User: A tyrosine in a loop marks this site on 2-amino-4-hydroxy-6-hydroxymethyldihydropteridine pyrophosphokinase, an enzyme of folate synthesis.

The gammaproteobacterial target: MNSSEAIPQRDRHLVIVSVGSNIDPETNLRKARHILDNEVELLGEATVIQTEPDGYQQQPDFLNGAYLLGTTLDYEDFNQYLKQVEKRLGRVKGPIKSGPRCIDLDIIIWDGNVVHSDYTDNKHYVIQPVDELIRNHSIRLCGQ

The starting 63-residue minibinder: MEIELFFEEYPSGKYALVRYVDENDDDDEPYQIPFKFDPDISDEEFARQAAEAKREVEEYAAQ

Predicted starting complex, target first:
Amino acid sequence: MNSSEAIPQRDRHLVIVSVGSNIDPETNLRKARHILDNEVELLGEATVIQTEPDGYQQQPDFLNGAYLLGTTLDYEDFNQYLKQVEKRLGRVKGPIKSGPRCIDLDIIIWDGNVVHSDYTDNKHYVIQPVDELIRNHSIRLCGQ
Amino acid sequence: MEIELFFEEYPSGKYALVRYVDENDDDDEPYQIPFKFDPDISDEEFARQAAEAKREVEEYAAQ
């Protein structure tokens, strides 16, 4: 008689997502957190920081943060889910695919792998909140 | 290069959003630059300042 084997944890992914907004950012970050907390396994969140815009300087400051999430979706499906969350928060008229958005949600770390250039390019508004989650949750990055 | 102007209103302010695609950039995702104005700005002044913001972004994007 063979006992059943434990289901491997490779079906659940551990993901760090950065968040940013400079359009009514306190409201929009709160809405994003609420959606994620209700629809995804929210395992942690970083301290929100205020940052100056990169590029065109004559725009409002950003609020930036990050979330540690668990999901059973693969990378492509989870990335599309995050794009849908962005659309649900945007006030898009007509076709939703091309309209403005009020929040940015980006996958930065996927199962310990860095998958976004903002992290490797040392963008502080990504590095600071992501590194906070890495430290506080003892996340081991691949290749280290 | 085509530049589009969108408007969003919040209790904290009125926003004019200037969006464009830089054809020289490898990434075809639009750039979006928001301009925030006082929630009490008149409709005429809001339209005037939003048009100026669009021109400023147009000059920025052209360099």

How do they meet?

Model: All structures and outcomes here are computed predictions, not measurements. That tyrosine, target Tyr56, lies against binder Ile33, Phe35, Val57 and Tyr60. The binder's strands also cover target Ile23 and Pro100, while binder Ser12 hydrogen-bonds to target Asp24.

User: What does P11E+K14R+V21W+P34A do to the binder?

Model: It is predicted to improve binding and becomes the parent sequence. On the third strand, Pro34 rests against target Asn22, Ile23 and Gln59. Alanine keeps the Ile23 contact and forms a backbone hydrogen bond to Gln59, plausibly using the amide hydrogen that proline lacks. Trp21 only grazes target Ser98, and positions 11 and 14 make no lasting contact, though no mutation is tested alone.

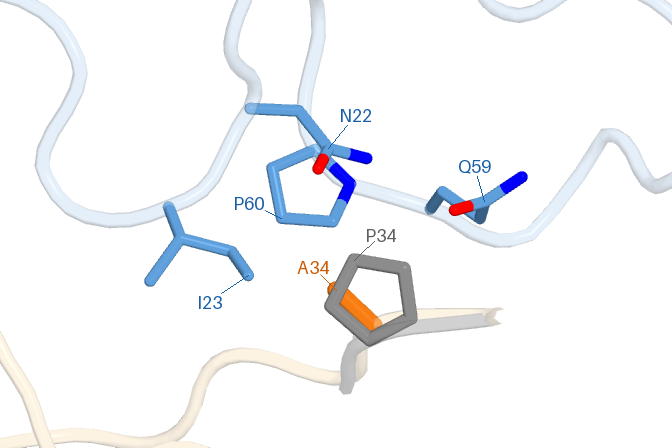
P34A beside target Asn22, Ile23, Gln59 and Pro60, with the old side chain gray, the new orange and target residues blue. Throughout, dashed lines are the polar contacts of just the one model drawn; the text follows the consensus of the predictions, so the two can differ.

User: What about F6L+L17R+F35Q?

Model: This mutant is expected to be a far weaker binder, with no reliable placement on the target. In the parent sequence, Phe6 and Leu17 cover target Pro100, Leu17 also meets target Ile23, and Phe35 meets target Tyr56. Charged or polar replacements probably suit these nonpolar contacts poorly.

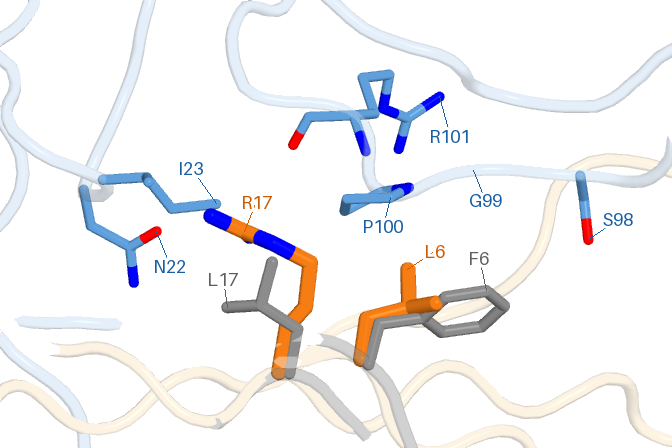
L17R and F6L laid onto the parent's pose, near target Ile23, Ser98 and Pro100.

User: And P30M+F35S+Y60N?

Model: It underperforms badly in silico, and its pose is uncertain. Loop residue Pro30 only brushes target Arg101, so the likelier cost is trading Phe35 and Tyr60, both rings against target Tyr56, for small polar groups.

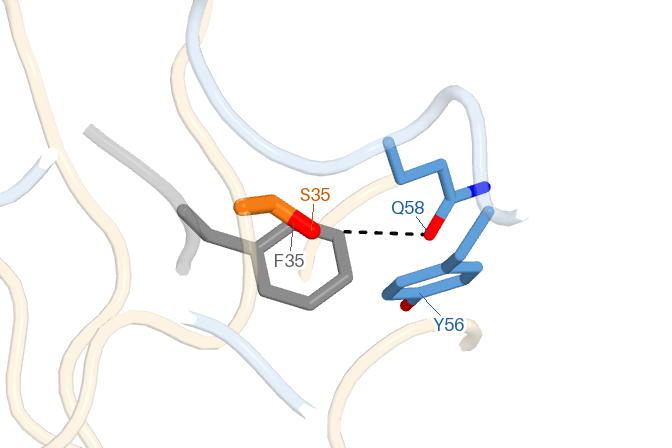
F35S beside target Tyr56 and Gln58.

User: How does D27P+A51E+E56D fare?

Model: Predicted binding is about unchanged, so the parent sequence stays. On the helix, the shorter Asp56 gives up Glu56's hydrogen bond to target Tyr56, while binder Val57 settles against that ring and Glu8 meets target Cys102. Positions 27 and 51 have no stable contact before or after.

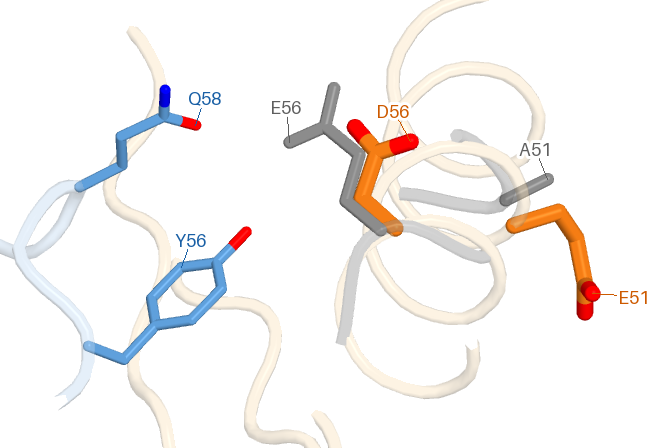
E56D and A51E, with target Tyr56 and Gln58.

User: What happens with E4L+S12T+I33F?

Model: It is expected to hurt, and the contacts do not show why. Thr12 keeps the hydrogen bond to target Asp24, Phe33 meets target Tyr56 and Gln59 as isoleucine does, and position 4 stays out of contact.

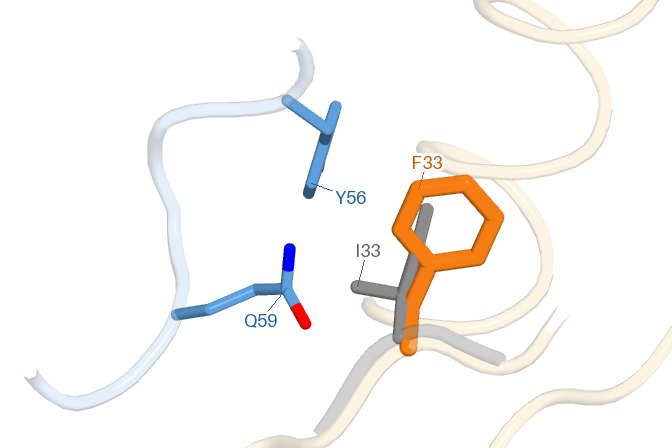
I33F beside target Tyr56 and Gln59.

User: And E29H+A34L+F35Y?

Model: These mutations are predicted to impair binding severely, leaving no trustworthy pose. Glu29's salt bridge to target Arg101 is removed, leucine may crowd the spot where Ala34 meets target Ile23, and Tyr35 adds a hydroxyl near target Tyr56. Any of these could contribute.

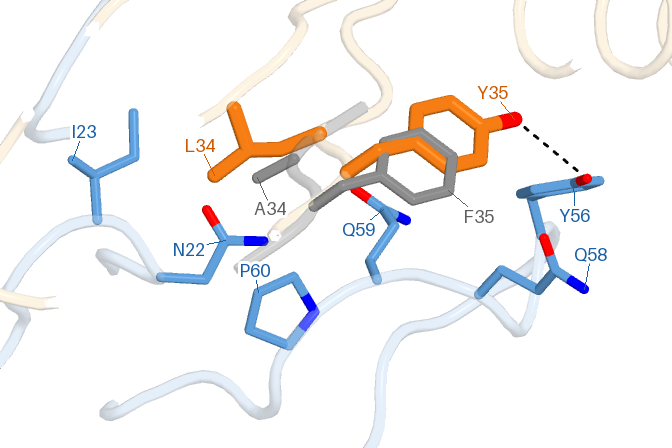
A34L and F35Y near target Ile23, Tyr56 and Gln59.

User: What does E8W+A34R do?

Model: It greatly underperforms in silico and cannot be placed with confidence. Glu8, on the first strand, only skims target Pro100, whereas Ala34 sits against target Ile23 and Gln59. A long, charged arginine may fit poorly there, though the bulky tryptophan could share the blame.

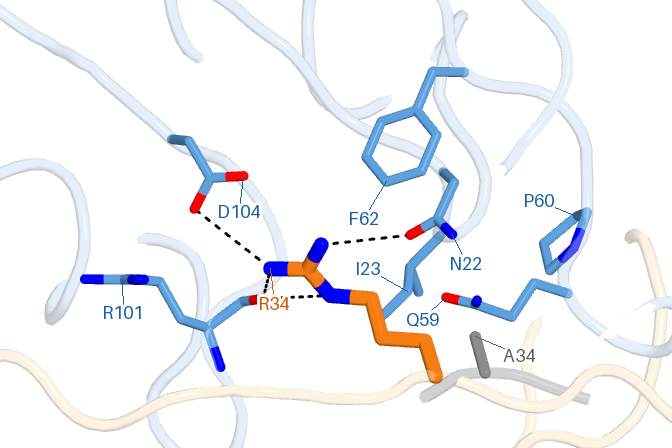
A34R among target Asn22, Ile23, Gln59 and Arg101.

User: How about F6W+R19G+A34E+Y60F?

Model: A much weaker binder is expected, with no dependable pose. Glycine removes the second-strand Arg19 side chain, which lies over target Gly99 and Pro100 and hydrogen-bonds to the Gly99 backbone. Glu34 also brings charge toward target Ile23. The effects of the aromatic swaps cannot be separated from these.

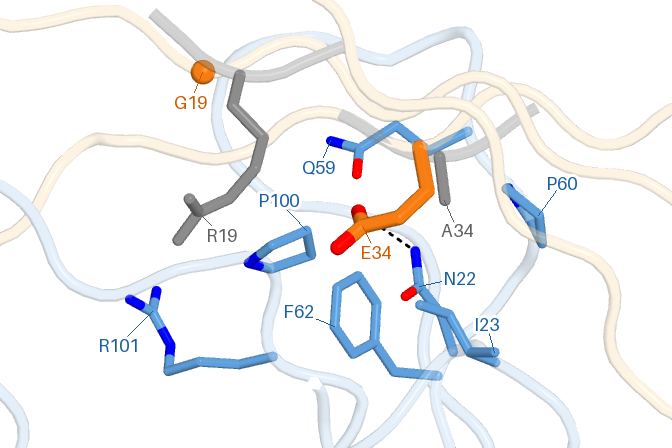
A34E and R19G near target Ile23, Gln59 and Pro100.

User: And F6Q+A34D+Y60F?

Model: This is expected to hurt greatly, and the placement is again unclear. Glutamine replaces the ring lying on target Ser98 and Pro100, and aspartate may be costly to bury beside target Ile23. Phe60 still offers target Tyr56 a ring, so it seems the milder change.

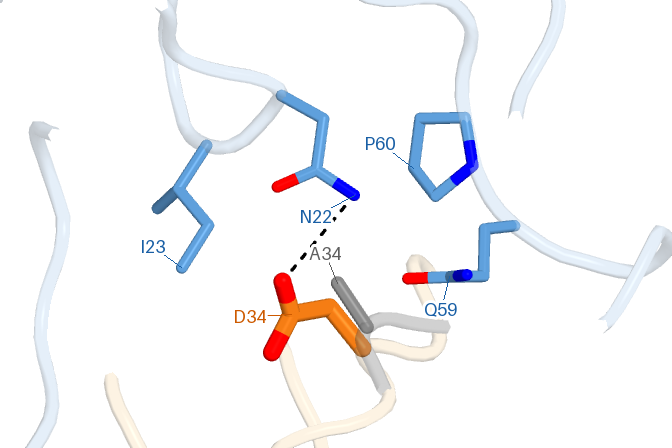
A34D beside target Asn22, Ile23, Gln59 and Pro60.

User: What comes of Y31D+E56D?

Model: It outperforms the parent sequence in silico and replaces it. Asp56 again loses the hydrogen bond to target Tyr56 as binder Val57 gains contact with the ring. Position 31, on the third strand, has no steady partner either way. E56D also appears in the earlier neutral mutant, so these contacts leave the gain unexplained.

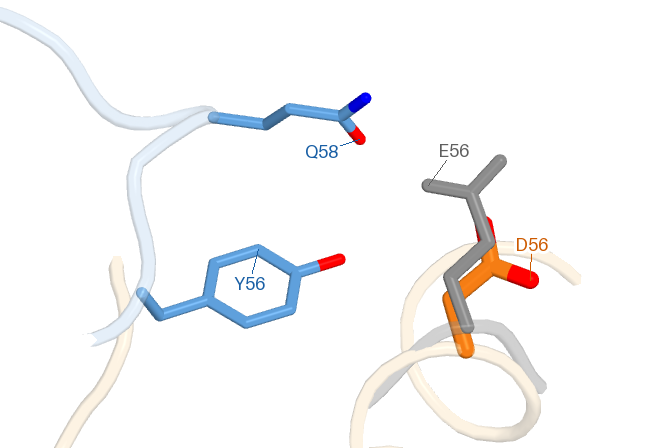
E56D beside target Tyr56 and Gln58.

User: What about D27Q+A34W+F35T+D56V?

Model: It is predicted to impair binding sharply, and no convincing pose emerges. Asp27 and Asp56 contribute little contact beforehand. Suspicion falls on tryptophan's bulk beside target Ile23 and the loss of Phe35's ring from target Tyr56.

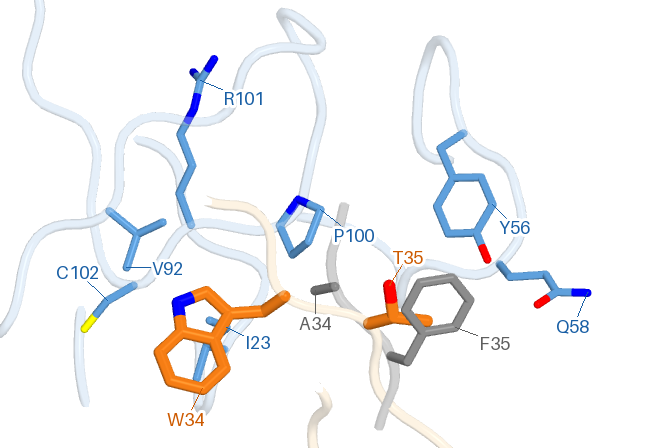
A34W and F35T, with target Ile23, Tyr56 and Pro100.

User: And I33V+F35I+D56P+V57K?

Model: This mutant underperforms by a wide margin in silico. Val33 and Ile35 still reach target Tyr56, but Pro56 and Lys57 do not, and proline may disturb the helix. The binder shifts, losing hydrogen bonds to target Asp24 and Asn28 while picking up contacts at target Arg91 and Lys93.

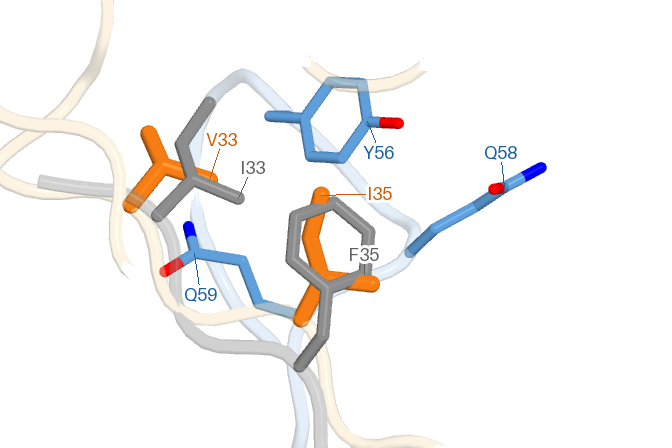
I33V and F35I beside target Tyr56, Gln58 and Gln59.

User: How does L17I+E29D compare?

Model: It is roughly level in silico and is not kept. On the second strand, Ile17 touches target Pro100 as well as Ile23, and Asp29 preserves the salt bridge to target Arg101. Binder Val57 loses contact with target Tyr56.

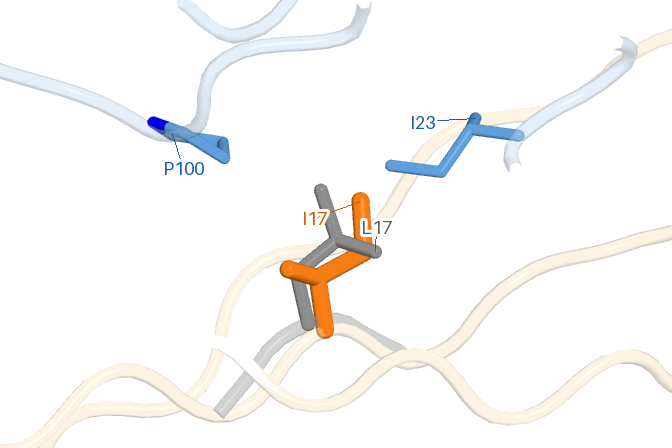
L17I beside target Ile23 and Pro100.

User: And R19H+A34N?

Model: Little change in binding is predicted, so the parent sequence stands. His19 stays on target Gly99 without arginine's hydrogen bond or Pro100 contact, but eases the positive charge near target Arg101. Asn34 keeps alanine's contacts and adds a hydrogen bond to target Asn22, suggesting that a somewhat larger, neutral side chain can fit. Elsewhere, a salt bridge to target Lys97 appears and the bond to target Asn28 goes.

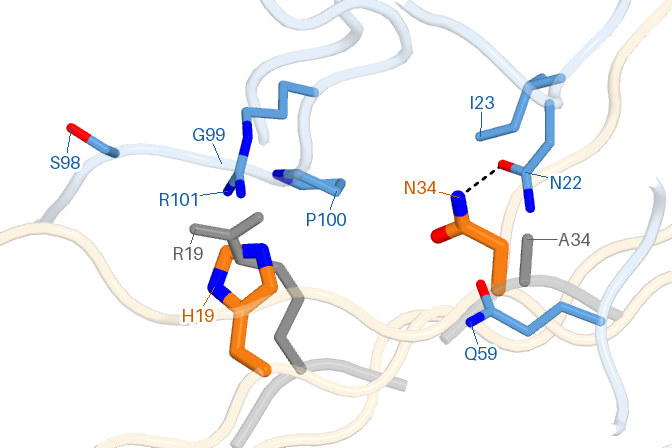
A34N and R19H near target Asn22, Ile23, Gly99 and Arg101.

User: What does L17I+E29D+P30A do?

Model: It is expected to help, and all three mutations are carried forward. Since L17I+E29D alone is neutral, P30A makes the difference in this background. Ile17 again meets target Ile23 and Pro100. Ala30, like proline, only grazes target Arg101, but Asp29 loses its salt bridge there and binder Asp28 gains a backbone hydrogen bond. Removing proline may let the loop rearrange, outweighing some lost contact at target Tyr56.

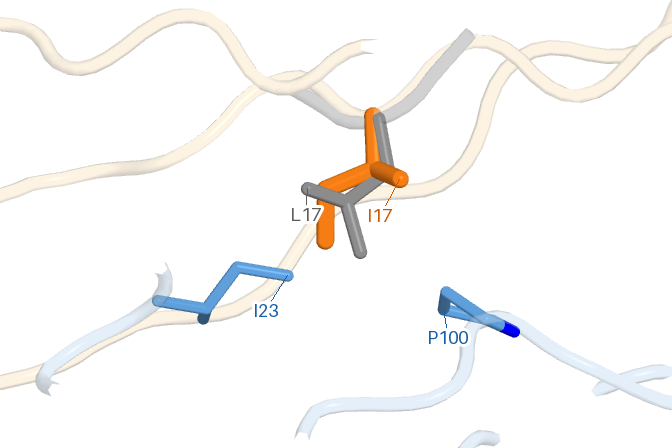
L17I with target Ile23 and Pro100.

User: What about F6V+R19F+A34T+D56Y?

Model: It is expected to be a much weaker binder. Val6 loses phenylalanine's hold on target Gly99 and Pro100, while Phe19 and Thr34 keep touching the target but lose the hydrogen bonds to its Gly99 and Gln59. Although the new tyrosine meets target Tyr56, the binder moves and Ile17 leaves target Ile23.

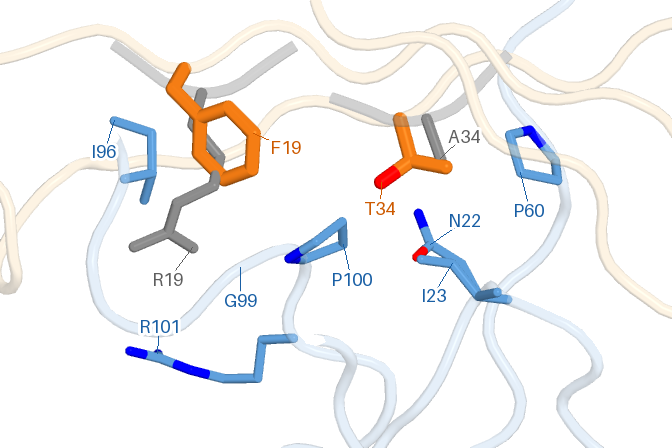
A34T and R19F near target Ile23, Pro60, Ile96 and Pro100.

User: And F7L+D27P+A50G?

Model: This mutant is predicted to improve binding and becomes the parent sequence. Pro27 gives up aspartate's contact with target Lys97 and hydrogen bond to target Ser98, and positions 7 and 50 have no steady contact. Elsewhere, binder Phe6 reaches target Lys93, and target Arg91 gains a salt bridge from Glu8 and a backbone hydrogen bond from Glu9. Some contact with target Asn28 and Pro100 is lost. The benefit looks indirect and cannot be assigned to one mutation.

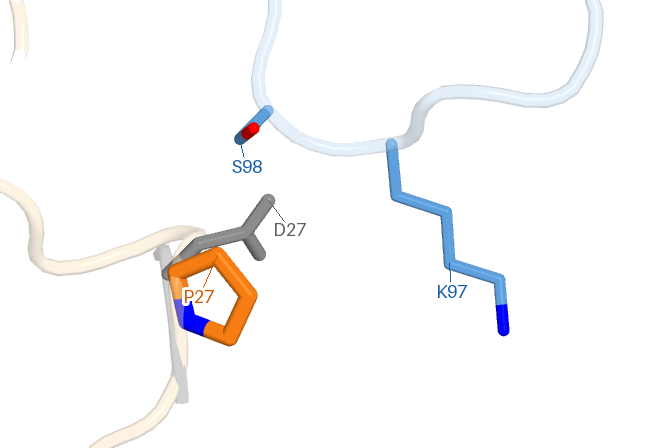
D27P beside target Lys97 and Ser98.

User: Which design comes out best?

Model: That one, which far outperforms the start in silico and has a confidently modelled interface. It carries F7L+P11E+K14R+L17I+V21W+D27P+E29D+P30A+Y31D+P34A+A50G+E56D.

Its sequence: MEIELFLEEYESGRYAIVRYWDENDDPDDADQIAFKFDPDISDEEFARQGAEAKRDVEEYAAQ

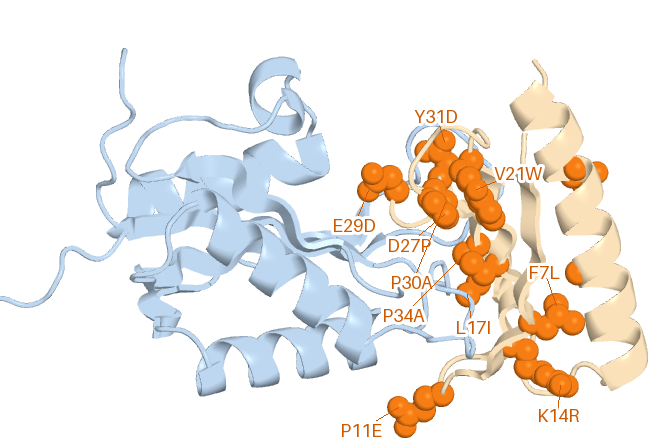
The final complex, with the target pale blue, the binder pale orange and side chains that differ from the start as orange spheres.

User: What does this target want from a binder?

Model: The predictions favor nonpolar cover in two places: binder Ile33, Phe35 and Tyr60 around target Tyr56, and binder Phe6, Tyr10, Tyr15 and an aliphatic residue at 17 across target Ile23 and Pro100. Around these they favor polar partners, with Ser12 bonding to target Asp24, acidic Glu8 pairing with target Arg91 and Lys93, and Arg19 reaching the backbone of target Gly99. Alanine is preferred to proline at binder position 30. At 34 they favor alanine with its backbone bond to target Gln59, though asparagine is tolerated alongside His19.

They disfavor charged or bulky hydrophobic residues at 34, and every tested replacement of Phe6 or Phe35. Those mutations always come with others, so these warnings rest on recurring patterns rather than isolated effects.